Student: Which surface of the target, a bacterial GIY-YIG nuclease family protein, does this antibody Fv cover?

The target is: MWYVYILECADHTFYTGITTNLDERLREHNEGNGARYTRGRRPLRLVYSEDARDRSEAQSHEYRIKQLSRKEKSRLIAGGS

The starting antibody is: VH: EVQLQQSGVELVRAGSSVKMSCKASGYTFTDYTMNWVKQRPGQGLEWIGYNDPFTGETTYNEKFKGKTTLTVDKSSNTAYMQLRSLTSEDSAVYFCARARQRFSPRNLDYWGQGTTLTVSS VL: DIQMTQIPSSLSASLGDRVSISCRASQDVEDWLNWYQQKPDGTIKLLIYFADSLASGVPSRFSGSGSGTDYSLTISNLEQEDIATYFCQQDYGTPMTFGGGTKLEIK

Computed backbone of the complex, before any changes:
Amino acid sequence: MWYVYILECADHTFYTGITTNLDERLREHNEGNGARYTRGRRPLRLVYSEDARDRSEAQSHEYRIKQLSRKEKSRLIAGGS
Amino acid sequence: EVQLQQSGVELVRAGSSVKMSCKASGYTFTDYTMNWVKQRPGQGLEWIGYNDPFTGETTYNEKFKGKTTLTVDKSSNTAYMQLRSLTSEDSAVYFCARARQRFSPRNLDYWGQGTTLTVSS
Amino acid sequence: DIQMTQIPSSLSASLGDRVSISCRASQDVEDWLNWYQQKPDGTIKLLIYFADSLASGVPSRFSGSGSGTDYSLTISNLEQEDIATYFCQQDYGTPMTFGGGTKLEIK
């Protein structure tokens, strides 16, 4: 099972990624072992996730989410799906 | 059907403590935070804090730190709020409410019926 | 803390009327603004989230609007069951905070 997720950074910006293990990935980000973008913006909080059947679907959804404006991402997060 | 069933009316003496409960059903308990809200007569609503039953972590409104302890029992899908050193200012209706988002206490989409607490001298 | 100011504090209207309730935040809350209904028996439910999104099962005569610091709840075609107190709430910052409420009565 793959997941597409959004993290809220300490500066209130959003980071989108994919993983097979949400808890482990969040821990990696908060330990400074996630991504360059998030390393300087800790602590991070998981604010959205959705399931994907495989990596290809997860990457496609990740790309779509990354194209969203801040307001569009916020609406996605607020709706919880 | 999502339901949050709160414990009954409490009448307690000033200086004592009380622990009230909120039993959840109809959803995966660990996927939502459990929030608590205070409503005094003739006054608005105040957010107390939440517990995340997945992580066991708790976040408090600073106004209620030291007054409250929020806990959960995952085996019974029940959240608890303890209030200590009770005064007349603590007389209110207390609601539990779950956050719509799985990981973040954003909007409060389902509410319990409320527990009325009366603190007597 | 972000302060939420609701106007009016009470409102009396007739069946079928259209009414609006105002909510002002002390800072930009970026549409992170919700509306709740508290019935006379004390029960509370979510009406609107993220400024203008209708919660599940809520009639379409309820609508939300606004941005920045200024938001509104509109109820068109008032019905008897709309007798309630309405609260706005921001979930942009911590602590989340509520407006003082607007009590709606039907003549």

Tutor: Mainly a helix and the neighbouring strands. The light chain meets the helix's basic R70, K71 and R75, with light W32, Y49 and F50 gathered around A78. CDR-H3 reaches the strands at E8, R45 and S49. Numbering is sequential along each chain, and residues not marked heavy or light are the target's. All structures and outcomes here are computed predictions, untested by experiment.

Student: What happens with heavy R100I+R106Y+N107L plus light Y49T?

Tutor: It ranks far worse, with no reliable pose. The mutations remove heavy R106's salt bridge to E8, heavy N107's hydrogen bond to the A78 backbone and light Y49's ring against A78 and G79. Any of these could matter.

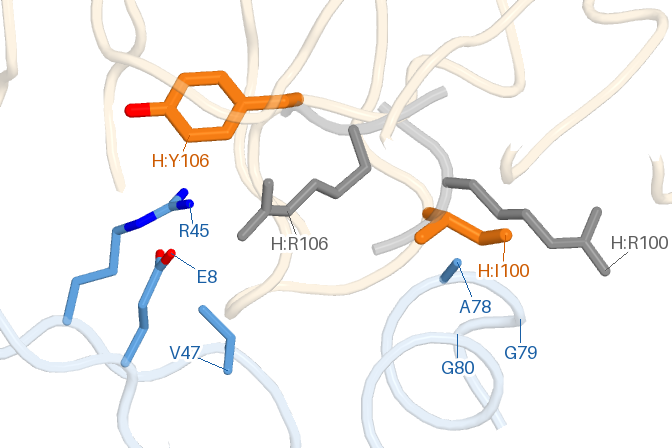
Heavy R106Y and R100I near E8, R45 and G79, with old side chains gray, new ones orange and target residues blue. Dashes in these pictures mark polar contacts in a single prediction; the text counts only contacts that most of the models share.

Student: And heavy R102Y+R106K in CDR-H3?

Tutor: A large predicted loss, with the placement uncertain. Heavy R102 has no stable contact in the parent sequence. Lysine keeps heavy R106's charge but may pair less well with E8, though the tyrosine could equally be responsible.

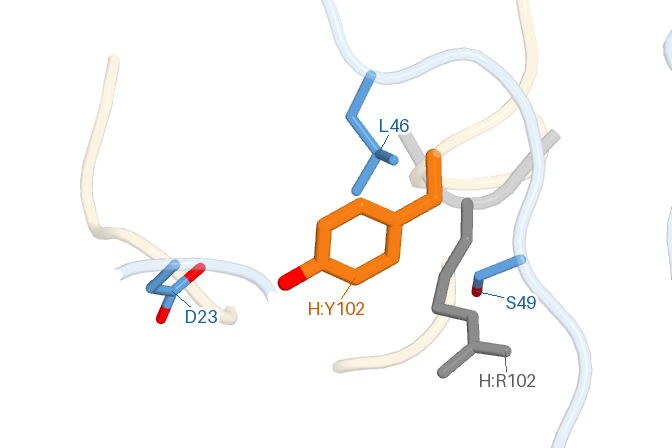
Heavy R102Y with D23, L46 and S49.

Student: What about heavy R100V+N107T plus light F50L+D52G?

Tutor: This mutant also ranks far worse and cannot be docked with confidence. CDR-L2 gives up light F50's ring, which lies along the helix, and light D52's salt bridge to R75, but the heavy mutations may contribute too.

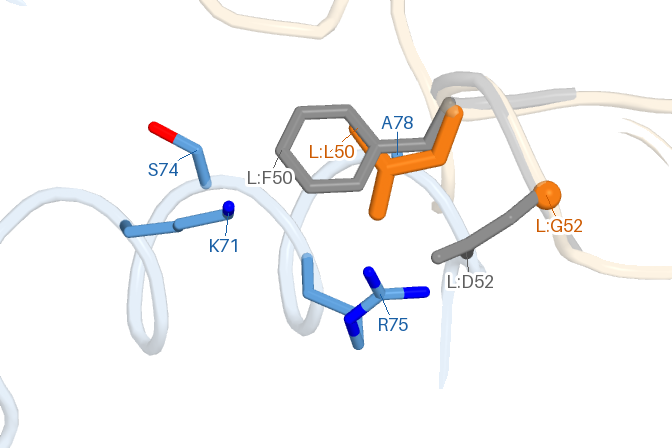
Light F50L and D52G, overlaid on the parent's pose, with K71, S74, R75 and A78.

Student: How does heavy F103L plus light Y49A+F50L+D52S fare?

Tutor: Far worse, without a dependable pose. Heavy F103 rests on S49 in the parent sequence, and light Y49 and F50 cover A78. Shrinking these rings while dropping the acid facing R75 plausibly leaves too little to hold the helix.

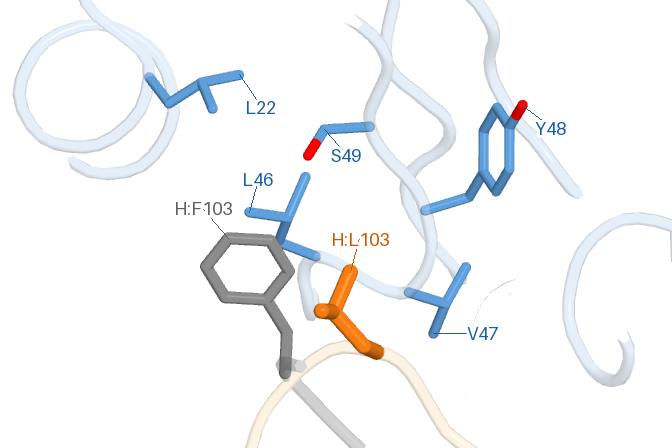
Heavy F103L with L22, L46 and S49.

Student: Next is heavy S104D+R106Y plus light D31R.

Tutor: The predicted loss is large and the binding mode unresolved. Heavy S104 normally hydrogen-bonds to R45, which an acid could suit. However, heavy R106's bridge to E8 goes, and light D31R puts a positive charge where an acid pairs with K71.

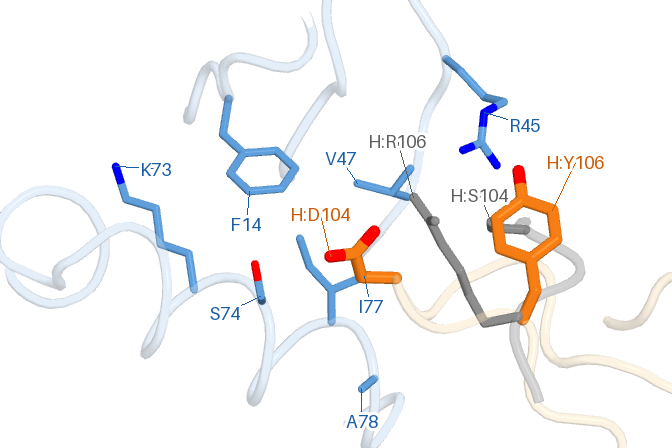
Heavy S104D and R106Y, overlaid on the parent's pose, with R45, V47 and I77.

Student: What does light F50N do alone?

Tutor: It ranks far worse, yielding no trustworthy pose. The phenylalanine packs against K71, S74, R75 and A78. A small polar amide probably cannot replace that broad nonpolar face.

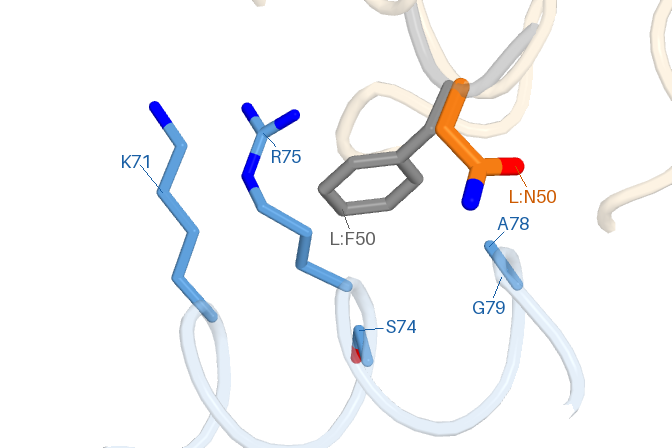
Light F50N, overlaid on the parent's pose, with K71, S74, R75 and A78.

Student: And heavy Q101N?

Tutor: That ranks better and becomes the parent sequence. The glutamine has no persistent contact, whereas asparagine hydrogen-bonds to the V47 backbone. Heavy R100 also packs on G79 and bonds to its backbone, so the shorter amide may help seat CDR-H3.

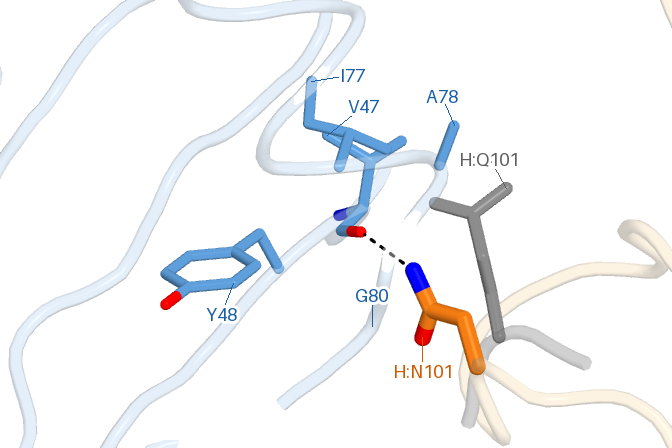
Heavy Q101N with V47, I77 and A78.

Student: What if light F50N is made on this parent sequence?

Tutor: Again a large predicted loss, with no convincing placement. The new CDR-H3 bonds apparently cannot make up for the ring's packing along the helix.

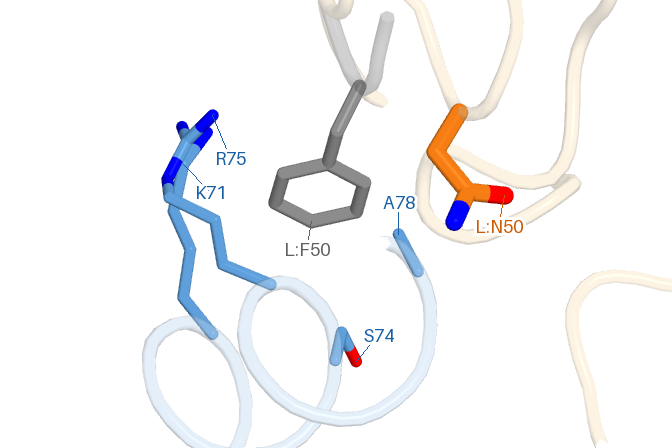
Light F50N with K71, S74, R75 and A78.

Student: How about heavy S104D plus light G93D?

Tutor: A predicted gain, and both are kept. At heavy 104, a hydrogen bond to R45 becomes a salt bridge, with added packing on V47. In CDR-L3, light D93 touches H12 where glycine made no lasting contact, and light Y92 joins it. Either mutation could carry the gain.

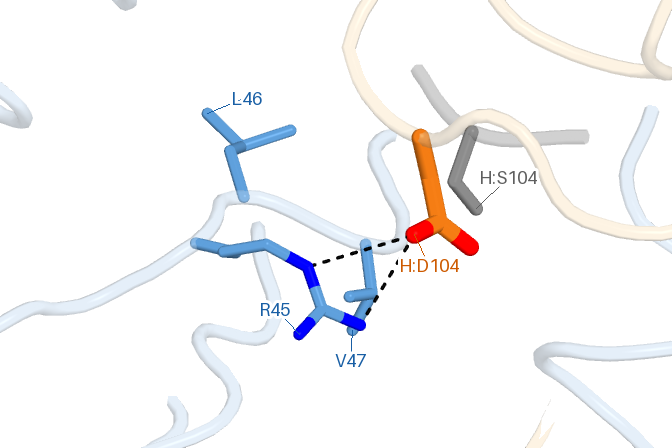
Heavy S104D with R45, L46 and V47.

Student: And heavy T55S plus light D31W+Y92S?

Tutor: This ranks worse. Tryptophan packs on K71 but cannot form the aspartate's salt bridge. Light 92 and 93 both leave H12, and heavy R102 loses a bridge to D23. New packing on V47 and I77 seems not to compensate.

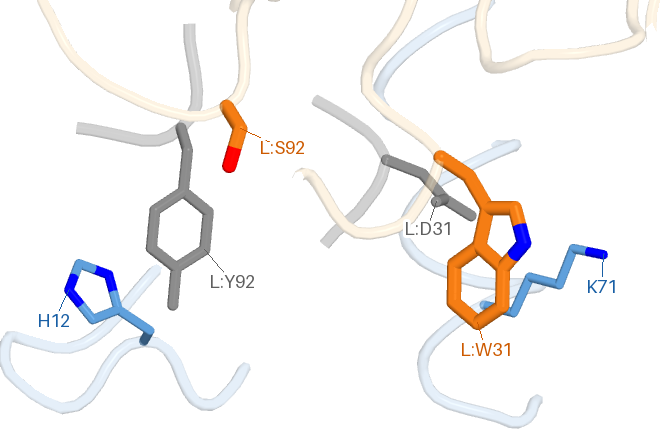
Light D31W and Y92S with H12 and K71.

Student: What comes of heavy N101Q+D104S plus light D31E?

Tutor: A predicted loss. Light E31 keeps the K71 salt bridge, but heavy S104 only hydrogen-bonds to R45. Heavy Q101 bonds to the I77 and A78 backbone instead of V47, and heavy R100 loses its G79 bond. The heavy reversions are the likelier cause.

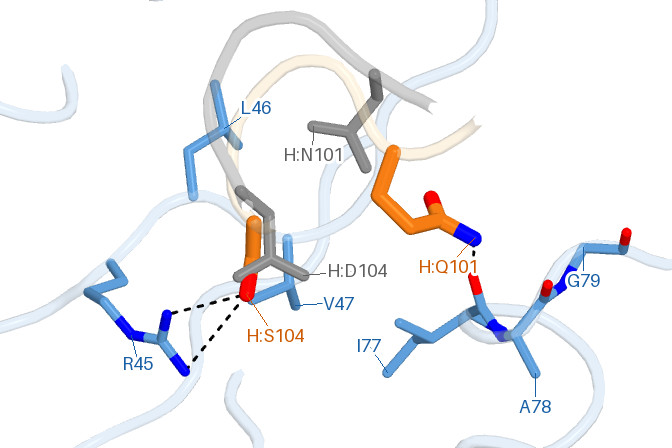
Heavy D104S and N101Q with R45, V47, I77 and A78.

Student: Then heavy T55A+F103I plus light W32Y?

Tutor: It ranks far worse, and its position is uncertain. Heavy F103 now lies against L22, L26 and L46, while light W32 covers S74, I77 and A78. The smaller replacements may fill these surfaces poorly; heavy T55 only grazes D23.

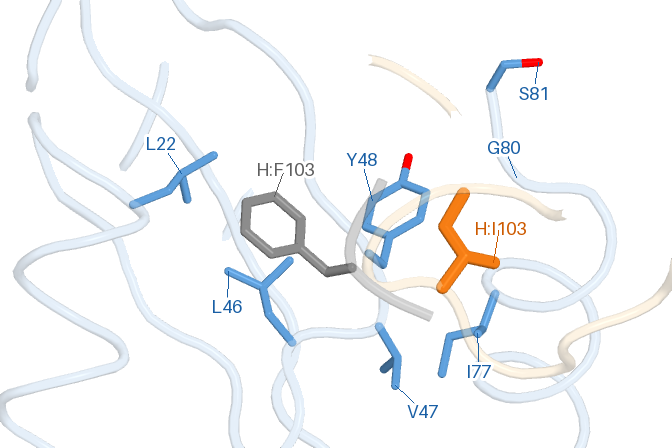
Heavy F103I, overlaid on the parent's pose, with L22, L46 and V47.

Student: What about light E30D+Y49T+Y92E?

Tutor: A large loss is predicted, with no clear docking. The shorter acid may not reach R70 as light E30 does, and the tyrosine rings against A78, G79 and H12 disappear. Their separate effects are unknown.

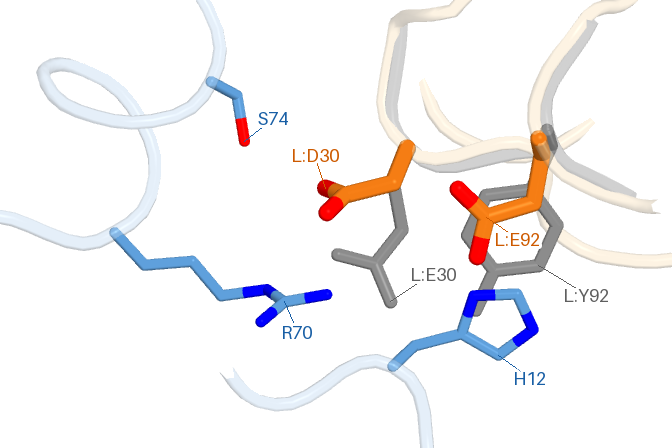
Light Y92E and E30D, overlaid on the parent's pose, with H12, R70 and S74.

Student: And heavy N101V+R106S plus light S53Q+Y92T?

Tutor: Far worse, again lacking a reliable pose. Valine's side chain cannot hydrogen-bond to V47, and serine cannot form a salt bridge with E8. Light S53's bond to R75 and light Y92's packing on H12 are also at risk.

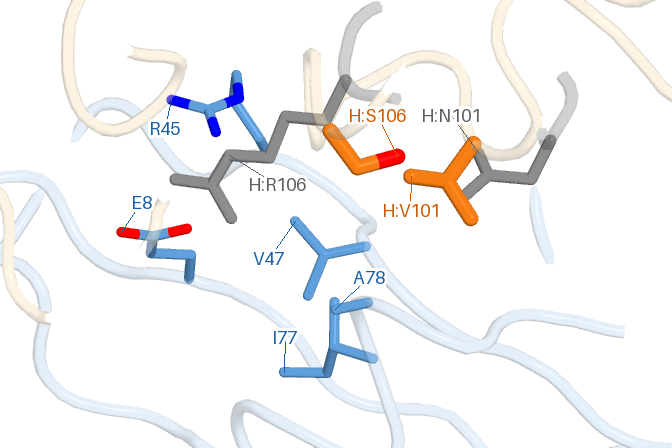
Heavy N101V and R106S, overlaid on the parent's pose, with E8, R45 and V47.

Student: How does heavy F103Y+N107S plus light M96F do?

Tutor: It ranks better and is carried forward. Tyrosine keeps a ring on L22 and L46, trading L26 for S49, and heavy F54 gains packing on L22 and D23. Heavy S107 drops the A78 backbone bond, but heavy R100 picks one up. Heavy N101 lets go of V47, and light F96 just brushes R45. No single mutation can be credited.

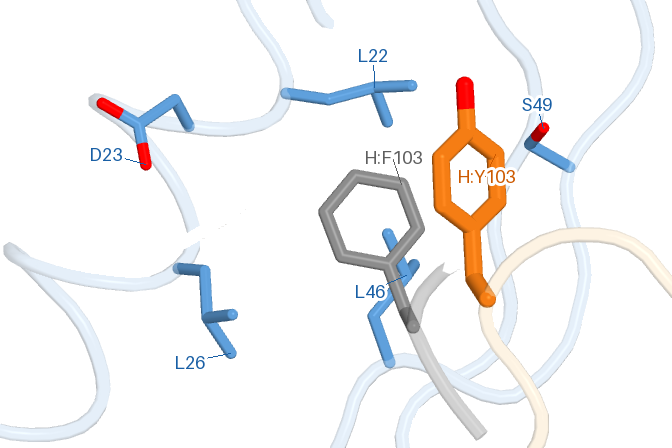
Heavy F103Y with L22, L26, L46 and S49.

Student: What about heavy T33V+P53I+D109A plus light A55E?

Tutor: A predicted gain, so this becomes the parent sequence. None of these positions steadily touches the target before or after, so the contacts do not explain it.

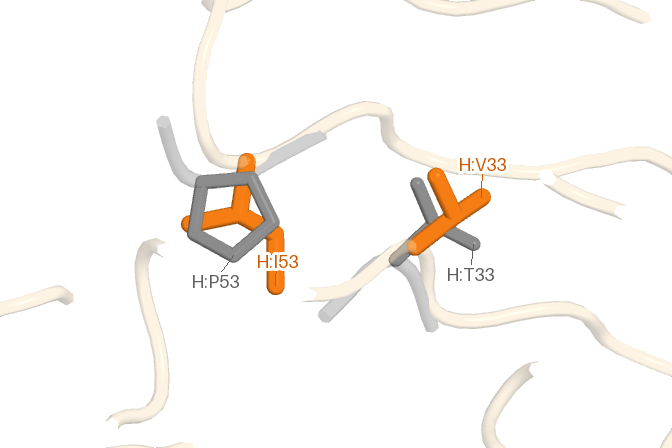
Heavy T33V and P53I, with no target residue close enough to draw.

Student: And heavy Y103S+D104G plus light Y92S+D93N?

Tutor: That ranks worse. Heavy S103 hydrogen-bonds to S49 and the Y48 backbone but leaves L22, and heavy G104 hardly reaches V47. Light S92 abandons H12, although light N93 hydrogen-bonds to it. The new polar contacts, including heavy R102's bridge to D51, apparently do not repay the lost packing.

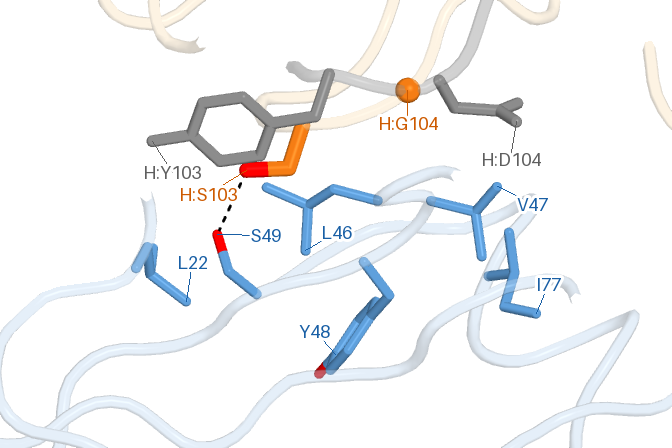
Heavy Y103S and D104G with L22, L46, V47, Y48 and S49.

Student: Which design is best overall?

Tutor: The one carrying heavy T33V+P53I+Q101N+F103Y+S104D+N107S+D109A plus light A55E+G93D+M96F. It ranks far better than the start, with a confidently predicted interface.

Its sequence is: VH: EVQLQQSGVELVRAGSSVKMSCKASGYTFTDYVMNWVKQRPGQGLEWIGYNDIFTGETTYNEKFKGKTTLTVDKSSNTAYMQLRSLTSEDSAVYFCARARNRYDPRSLAYWGQGTTLTVSS VL: DIQMTQIPSSLSASLGDRVSISCRASQDVEDWLNWYQQKPDGTIKLLIYFADSLESGVPSRFSGSGSGTDYSLTISNLEQEDIATYFCQQDYDTPFTFGGGTKLEIK

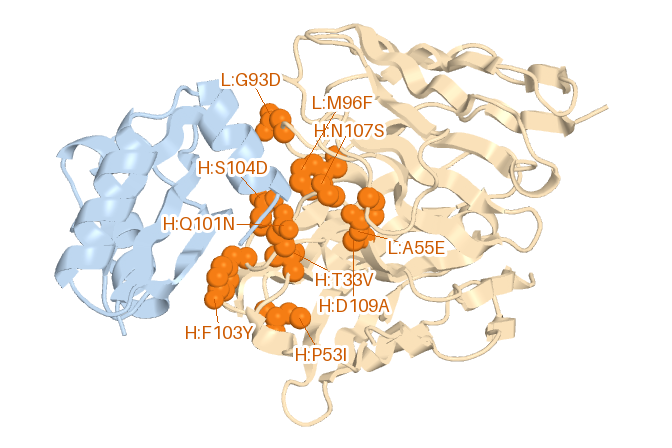
The final complex, target pale blue and binder pale orange, with side chains that differ from the start as orange spheres.

Student: So what does this target want from a binder?

Tutor: The predictions favor aromatic rings on the helix around A78, flanked by acids. Light F50 has the clearest support, alongside light W32 and Y49, while light E30, D31 and D52 pair with R70, K71 and R75.

In CDR-H3, they favor arginine at heavy 106 facing E8, a ring at heavy 103 on L22 and L46, and asparagine at heavy 101, which finally joins heavy R100 in bonding to the backbone at the helix's end. Aspartate fits heavy 104, though in the final model it packs on V47 without the R45 salt bridge. Light Y92 and D93 cover H12.

Avoid shrinking the rings, removing the acids facing the helix or replacing heavy R106, bearing in mind that most of this evidence comes from combined mutations.